The starting design is a helical minibinder of 92 residues that rests its first two helices against a DUF1642 domain-containing protein from Streptococcus.

Target sequence: MNKQKLIERIDKLPYIEGPIADTVTVNRSWILESIEQLDEPQKPVVPQFVADWYEEHKDDFEIALFRCIDHIPSVYDEGDLNEFEEWIIDGETKPFQTLVNMHQFGYEVEKEKRYYVRFKGMESGDFNYLNFI

Starting design: ERRREREREREERRRRFREMLLLQLAEVLLENIQNGGGDSEPNEELFRMLRRIIDRAFFPDHPGFLDEFMENMSPEEQIEYFEFMIELLREQ

On binder helix 1, F17, L21, L22, L25 and V28 cover a largely hydrophobic surface that includes target I69, P73, F96 and V100, while binder R13 forms a salt bridge with target D77. Helix 2 sets M49, I53 and R56 against the patch around target F61, E62 and F66, and binder R52 pairs with target E62. All structures and binding outcomes here are computed, and none has been tested by experiment.

Each round mutates the baseline, meaning the best design so far. In round 1, what does F17->I do by trading an aromatic ring on helix 1 for a smaller, branched side chain?

Result: Computed binding goes up, and I17 enters the baseline. Isoleucine keeps the packing against target P73 and Y76 but no longer reaches target I89, and binder E31 loses its hydrogen bond to target Q97. A compact side chain may fit this spot more comfortably, though the lost contacts do not explain a gain.

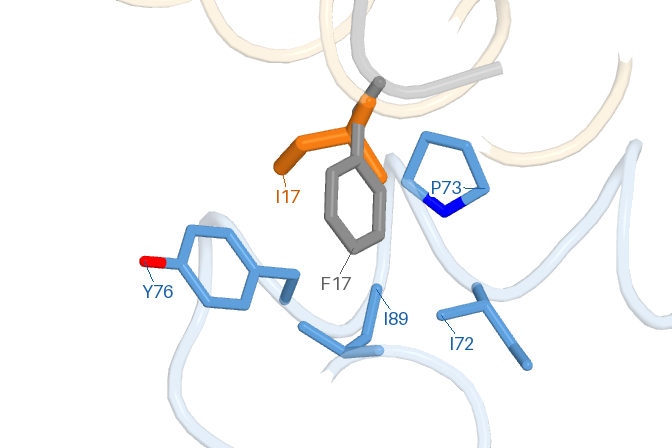
F17->I beside target I72, P73, Y76 and I89, with the old side chain gray, the new one orange and target residues blue. Throughout, dashed lines are the polar contacts of just the one model drawn; some don't hold up in repeat predictions, and the text doesn't count them.

Round 2 removes a side chain from helix 2. How does R56->G fare?

Result: The mutation is predicted to be neutral and is not kept. Glycine gives up the arginine's contact with target F66. Other contacts shift, including a new hydrogen bond from binder Q24 to the backbone of target I88, which may offset the loss.

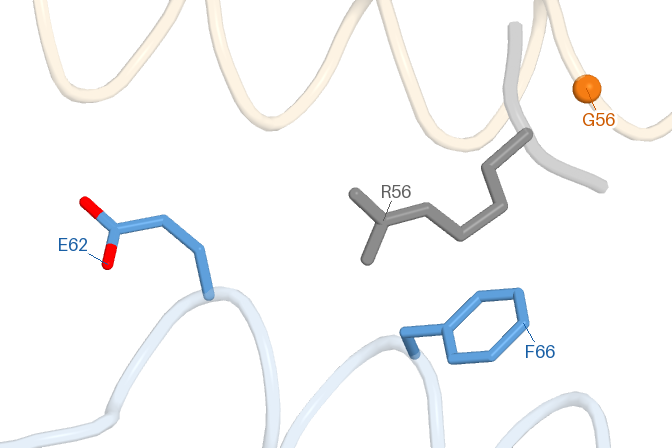
R56->G with target E62 and F66.

What happens in round 3, when R10->L removes a positive charge early in helix 1?

Result: Computed binding stays about level, so R10 remains. Leucine lies against target D77 as arginine did, which suggests that this contact does not depend on charge.

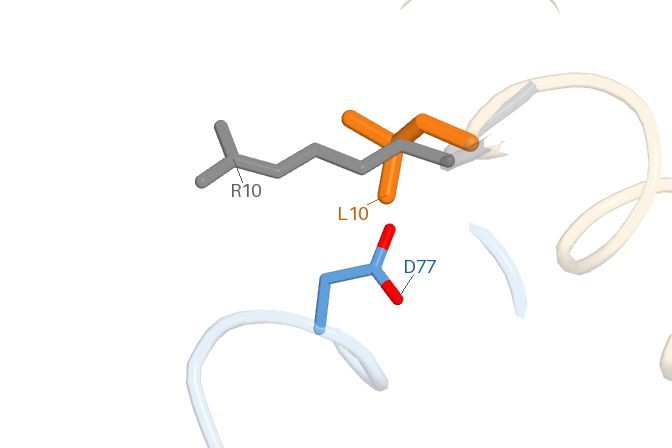
R10->L next to target D77.

In round 4, how does the smaller, more polar side chain of L22->T suit helix 1?

Result: Little change is predicted, and the baseline stands. Leucine packs against target I69, whereas threonine only grazes it, so this particular contact appears dispensable.

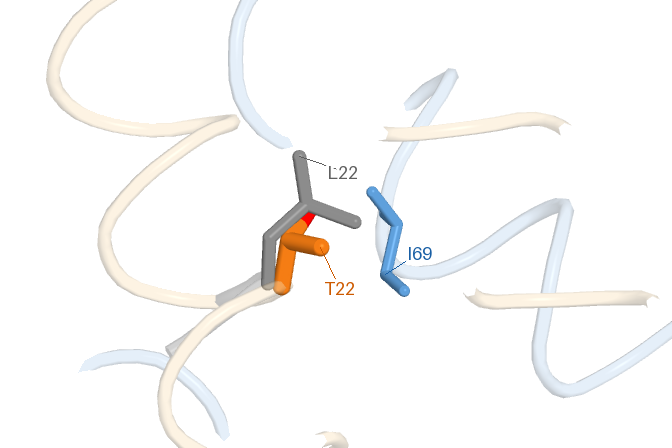
L22->T next to target I69.

Round 5 tries Q24->P, further along the same helix. Which way does it go?

Result: It is predicted to impair binding and is discarded. Glutamine touches target P95 and F96 and hydrogen bonds to the F96 backbone, while proline retains only the packing on F96. Binder R10 and R14 also lose contact with target D77. Proline lacks the amide hydrogen that a helix uses for its own hydrogen bonds, so a disturbed helix is a plausible cause.

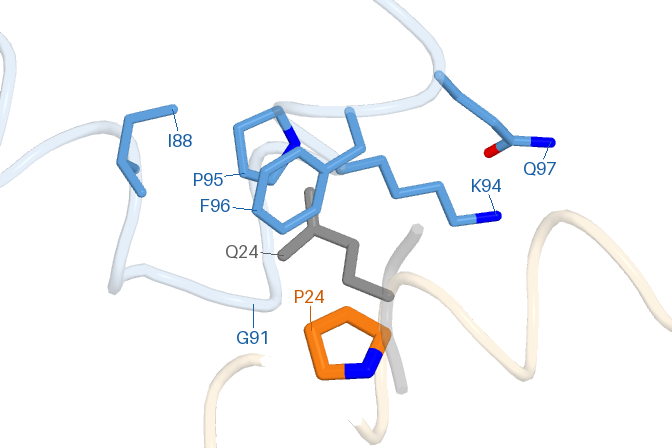
Q24->P among target I88, K94, P95, F96 and Q97.

What follows in round 6 from E31->R, a charge reversal near the end of helix 1?

Result: Computed binding hardly moves, and E31 stays. The glutamate only brushes target Q97. Arginine brings its positive charge close to that of target K94, but any repulsion seems minor, perhaps because both side chains are flexible.

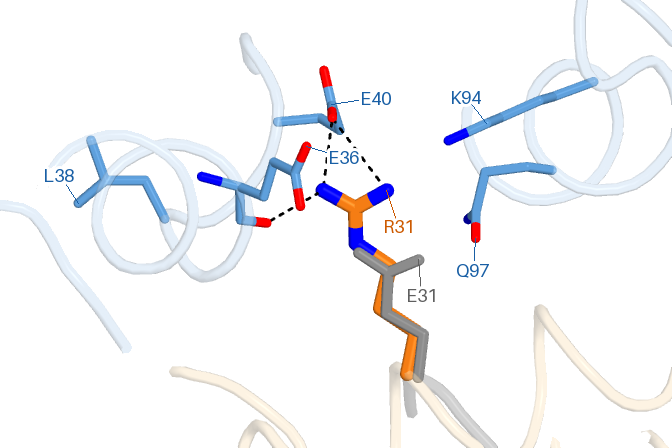
E31->R with target K94 and Q97, along with target E36, L38 and E40.

Round 7 swaps one hydrophobic residue for another on helix 2. Does L46->M matter?

Result: The swap is predicted to be neutral and is left behind. Methionine meets the same target residues as leucine, V100 and Q104, as is reasonable for side chains of similar size.

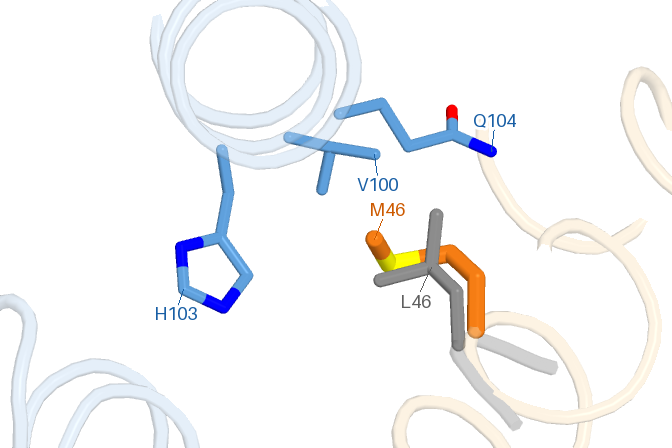
L46->M beside target V100, H103 and Q104.

In round 8, what does E31->H achieve by replacing the acid with a small polar ring?

Result: Predicted binding is much the same, so the baseline holds. Histidine, like glutamate, makes only glancing contact with target Q97, suggesting that the position lies at the rim of the interface.

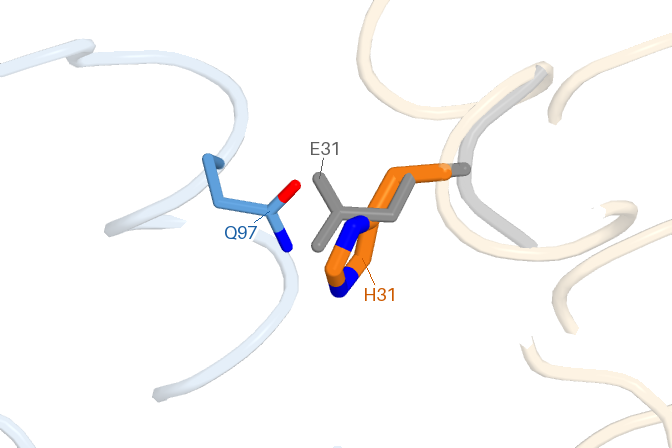
E31->H next to target Q97.

Round 9 puts two aromatic residues on helix 1. How do L22->F and E31->Y perform together?

Result: The pair is predicted to be neutral, and neither is kept. Phenylalanine loses the leucine's hold on target I69 and finds no stable partner, while tyrosine scarcely reaches target Q97. Elsewhere, binder A57 gains contact with target F66 and binder R14 loses target S74 and D77, among other shifts. Larger side chains do not automatically bring more packing.

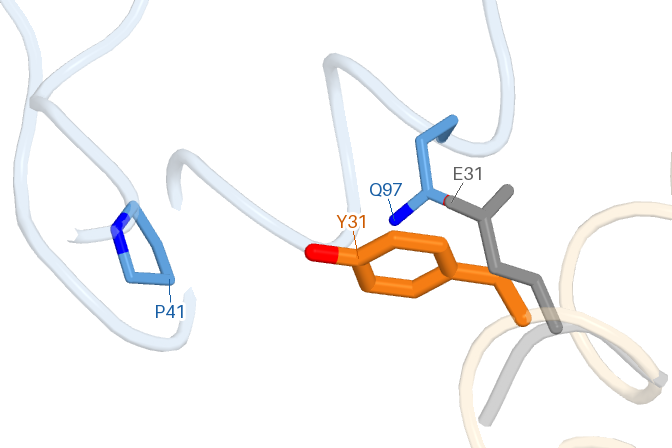
E31->Y with target P41 and Q97.

What about M85->L in round 10, a conservative change on helix 4?

Result: Computed binding is essentially unchanged, and M85 remains. Neither side chain makes lasting contact with the target, so there seems to be little to gain or lose directly.

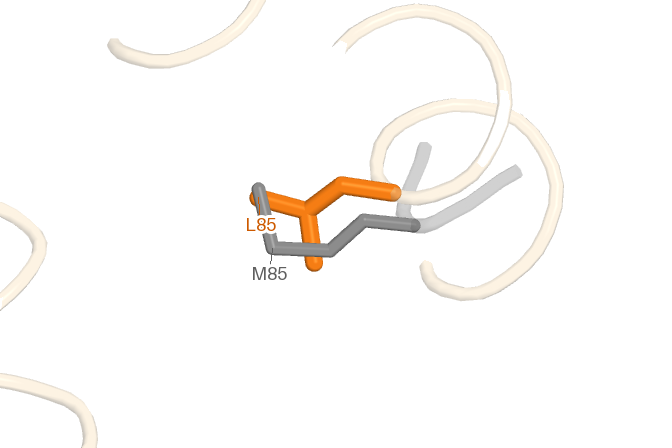
M85->L, with no target residue near enough to be drawn.

Round 11 returns to helix 1. What is the effect of L25->R?

Result: Computed binding drops sharply, and the mutation is rejected. In the baseline, leucine rests on target F96. The variant cannot be placed on the target with confidence, so its contacts are unknown. The likely problem is the cost of burying a charge in a hydrophobic patch, away from water.

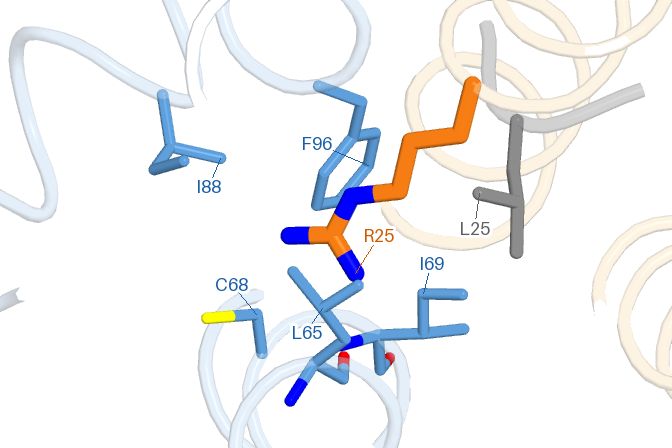
L25->R laid onto the baseline's pose, among target L65, C68, I69, I88 and F96.

In round 12, how does helix 1 take to the shorter, branched side chain of M20->L?

Result: The predicted effect is negligible, so M20 stays. Leucine drops the methionine's contact with target I89, and binder L22 leaves target I69. New contacts from binder R18 to target P73 and from binder Q24 to the target I88 backbone may compensate.

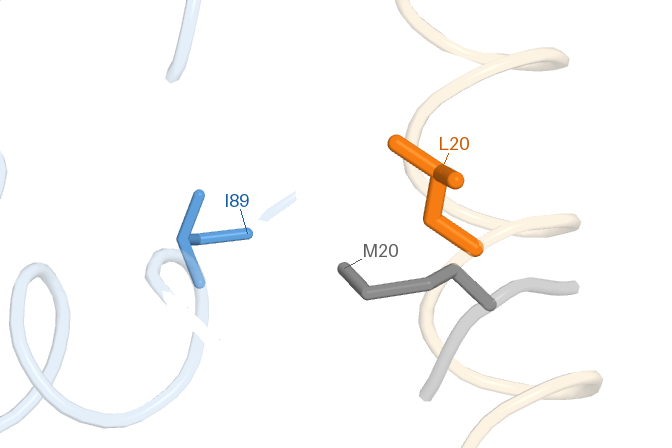
M20->L next to target I89.

Round 13 exchanges a charged residue on helix 2 for a nonpolar one. What comes of R48->M?

Result: It is predicted to improve binding, and M48 joins I17 in the baseline. Neither arginine nor methionine steadily touches the target. Binder A57 gains contact with target F66 while binder L46 loses target Q104, which does not clearly explain the benefit. An indirect effect on how helix 2 sits is possible.

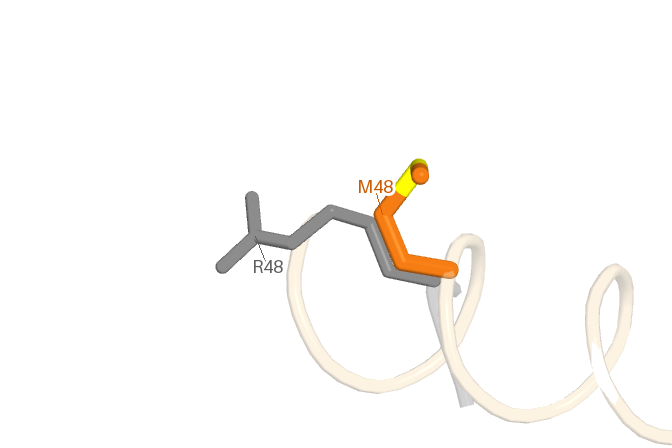
R48->M, with no target residue close enough to show.

Round 14 combines V28->A on helix 1 with G37->L in the following loop. What happens when one residue shrinks and another grows?

Result: The combination is predicted to be beneficial, and both are carried forward. Alanine still meets target F96 and Q97 but gives up V100. Leucine reaches target Q4, where glycine had no steady contact. Binder L21, L22 and L25 also gain packing against target I72, F66 and L65, respectively. The smaller residue may let the helix settle, or the loop may supply a new anchor, but neither mutation is tested alone.

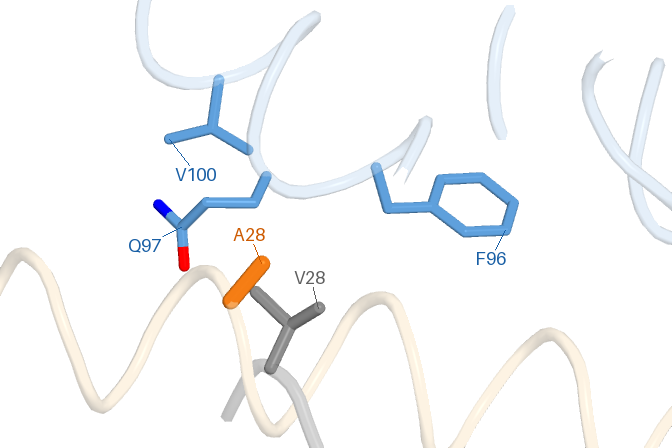
V28->A beside target F96, Q97 and V100.

In round 15, what do Q24->A on helix 1 and E41->R in the loop do together?

Result: Computed binding holds steady, and neither is adopted. Alanine packs against target F96 as glutamine does in this baseline. Binder position 41 has no stable target contact with either charge.

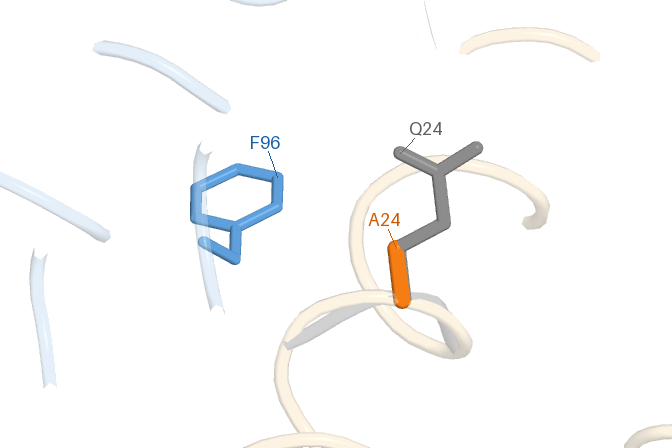
Q24->A next to target F96.

Round 16 adds a positive charge at the end of helix 1. Does Q34->K make a difference?

Result: No appreciable change is predicted, and Q34 stays. Glutamine only skims target N2, so little appears to be lost when lysine makes no lasting contact.

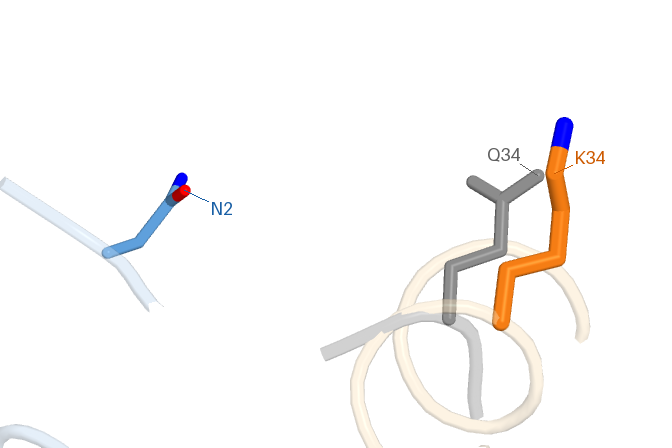
Q34->K with target N2.

How does Q24->A behave on its own in round 17?

Result: It is predicted to be neutral, leaving the baseline as it is. Contact with target F96 survives the shortening. This supports the idea that proline's penalty in round 5 came from its effect on the helix, although that round used an earlier baseline.

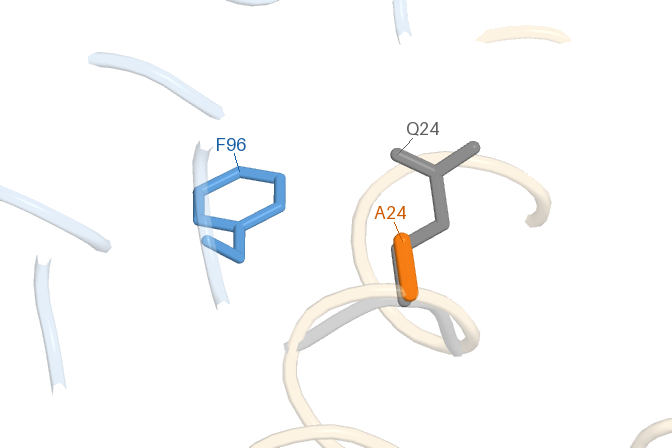
Q24->A beside target F96.

In round 18, what does R18->M do by placing an uncharged, flexible side chain on helix 1?

Result: It is predicted to be strongly deleterious, and R18 is retained. Arginine forms a salt bridge with target D70. Methionine packs against target I69, D70 and P73 but cannot pair with the charge, and binder L25 loses contact with target L65 and I69. The salt bridge may help hold the helix in position, a role that the added packing apparently cannot fill.

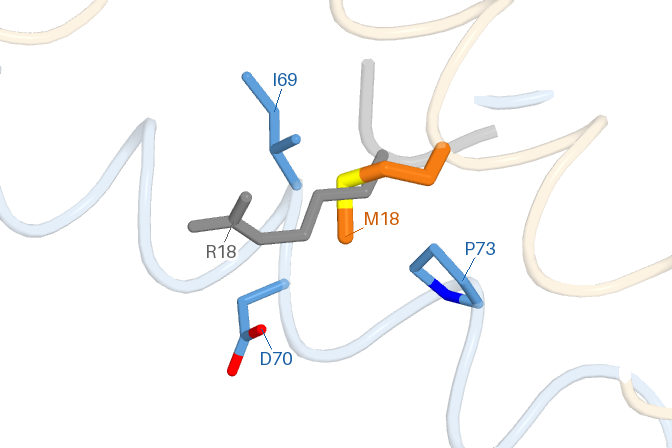
R18->M among target I69, D70 and P73.

The best design is the baseline set in round 14, carrying F17->I, V28->A, G37->L and R48->M. Its computed binding is far better than that of the start, and its interface is predicted with confidence.

Final design: ERRREREREREERRRRIREMLLLQLAEALLENIQNGLGDSEPNEELFMMLRRIIDRAFFPDHPGFLDEFMENMSPEEQIEYFEFMIELLREQ

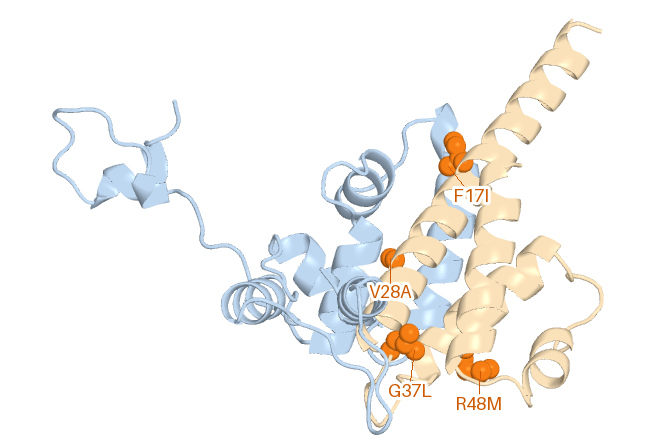
The whole final complex, with the target pale blue, the binder pale orange and the side chains that differ from the start as orange spheres.

For this target, the predictions favor an unbroken helix with a nonpolar face. Binder L21 and L25 cover the patch around target I69 and F96, and isoleucine is preferred to phenylalanine at binder position 17, against target P73 and Y76. A small A28 and a hydrophobic L37 in the binder are favored as a pair, with L37 reaching target Q4. On helix 2, M49 and I53 add packing against target F61 and F66, while binder M48 is favored without a steady contact of its own.

Around that center, the modelled interface uses complementary charges and hydrogen bonds. Arginine at binder position 18, facing target D70, has the clearest support. Binder R13, D39 and R52 pair with target D77, K3 and E62, respectively, and binder N32 hydrogen bonds to target Q97, N101 and Q104, though these positions were never mutated. Binder positions 10, 20, 22, 31, 34, 41, 46, 56 and 85 tolerate the substitutions tried without predicted gain. What the predictions advise against in the binder is proline at position 24, a charged side chain such as arginine at 25, and trading the salt bridge at 18 for nonpolar packing.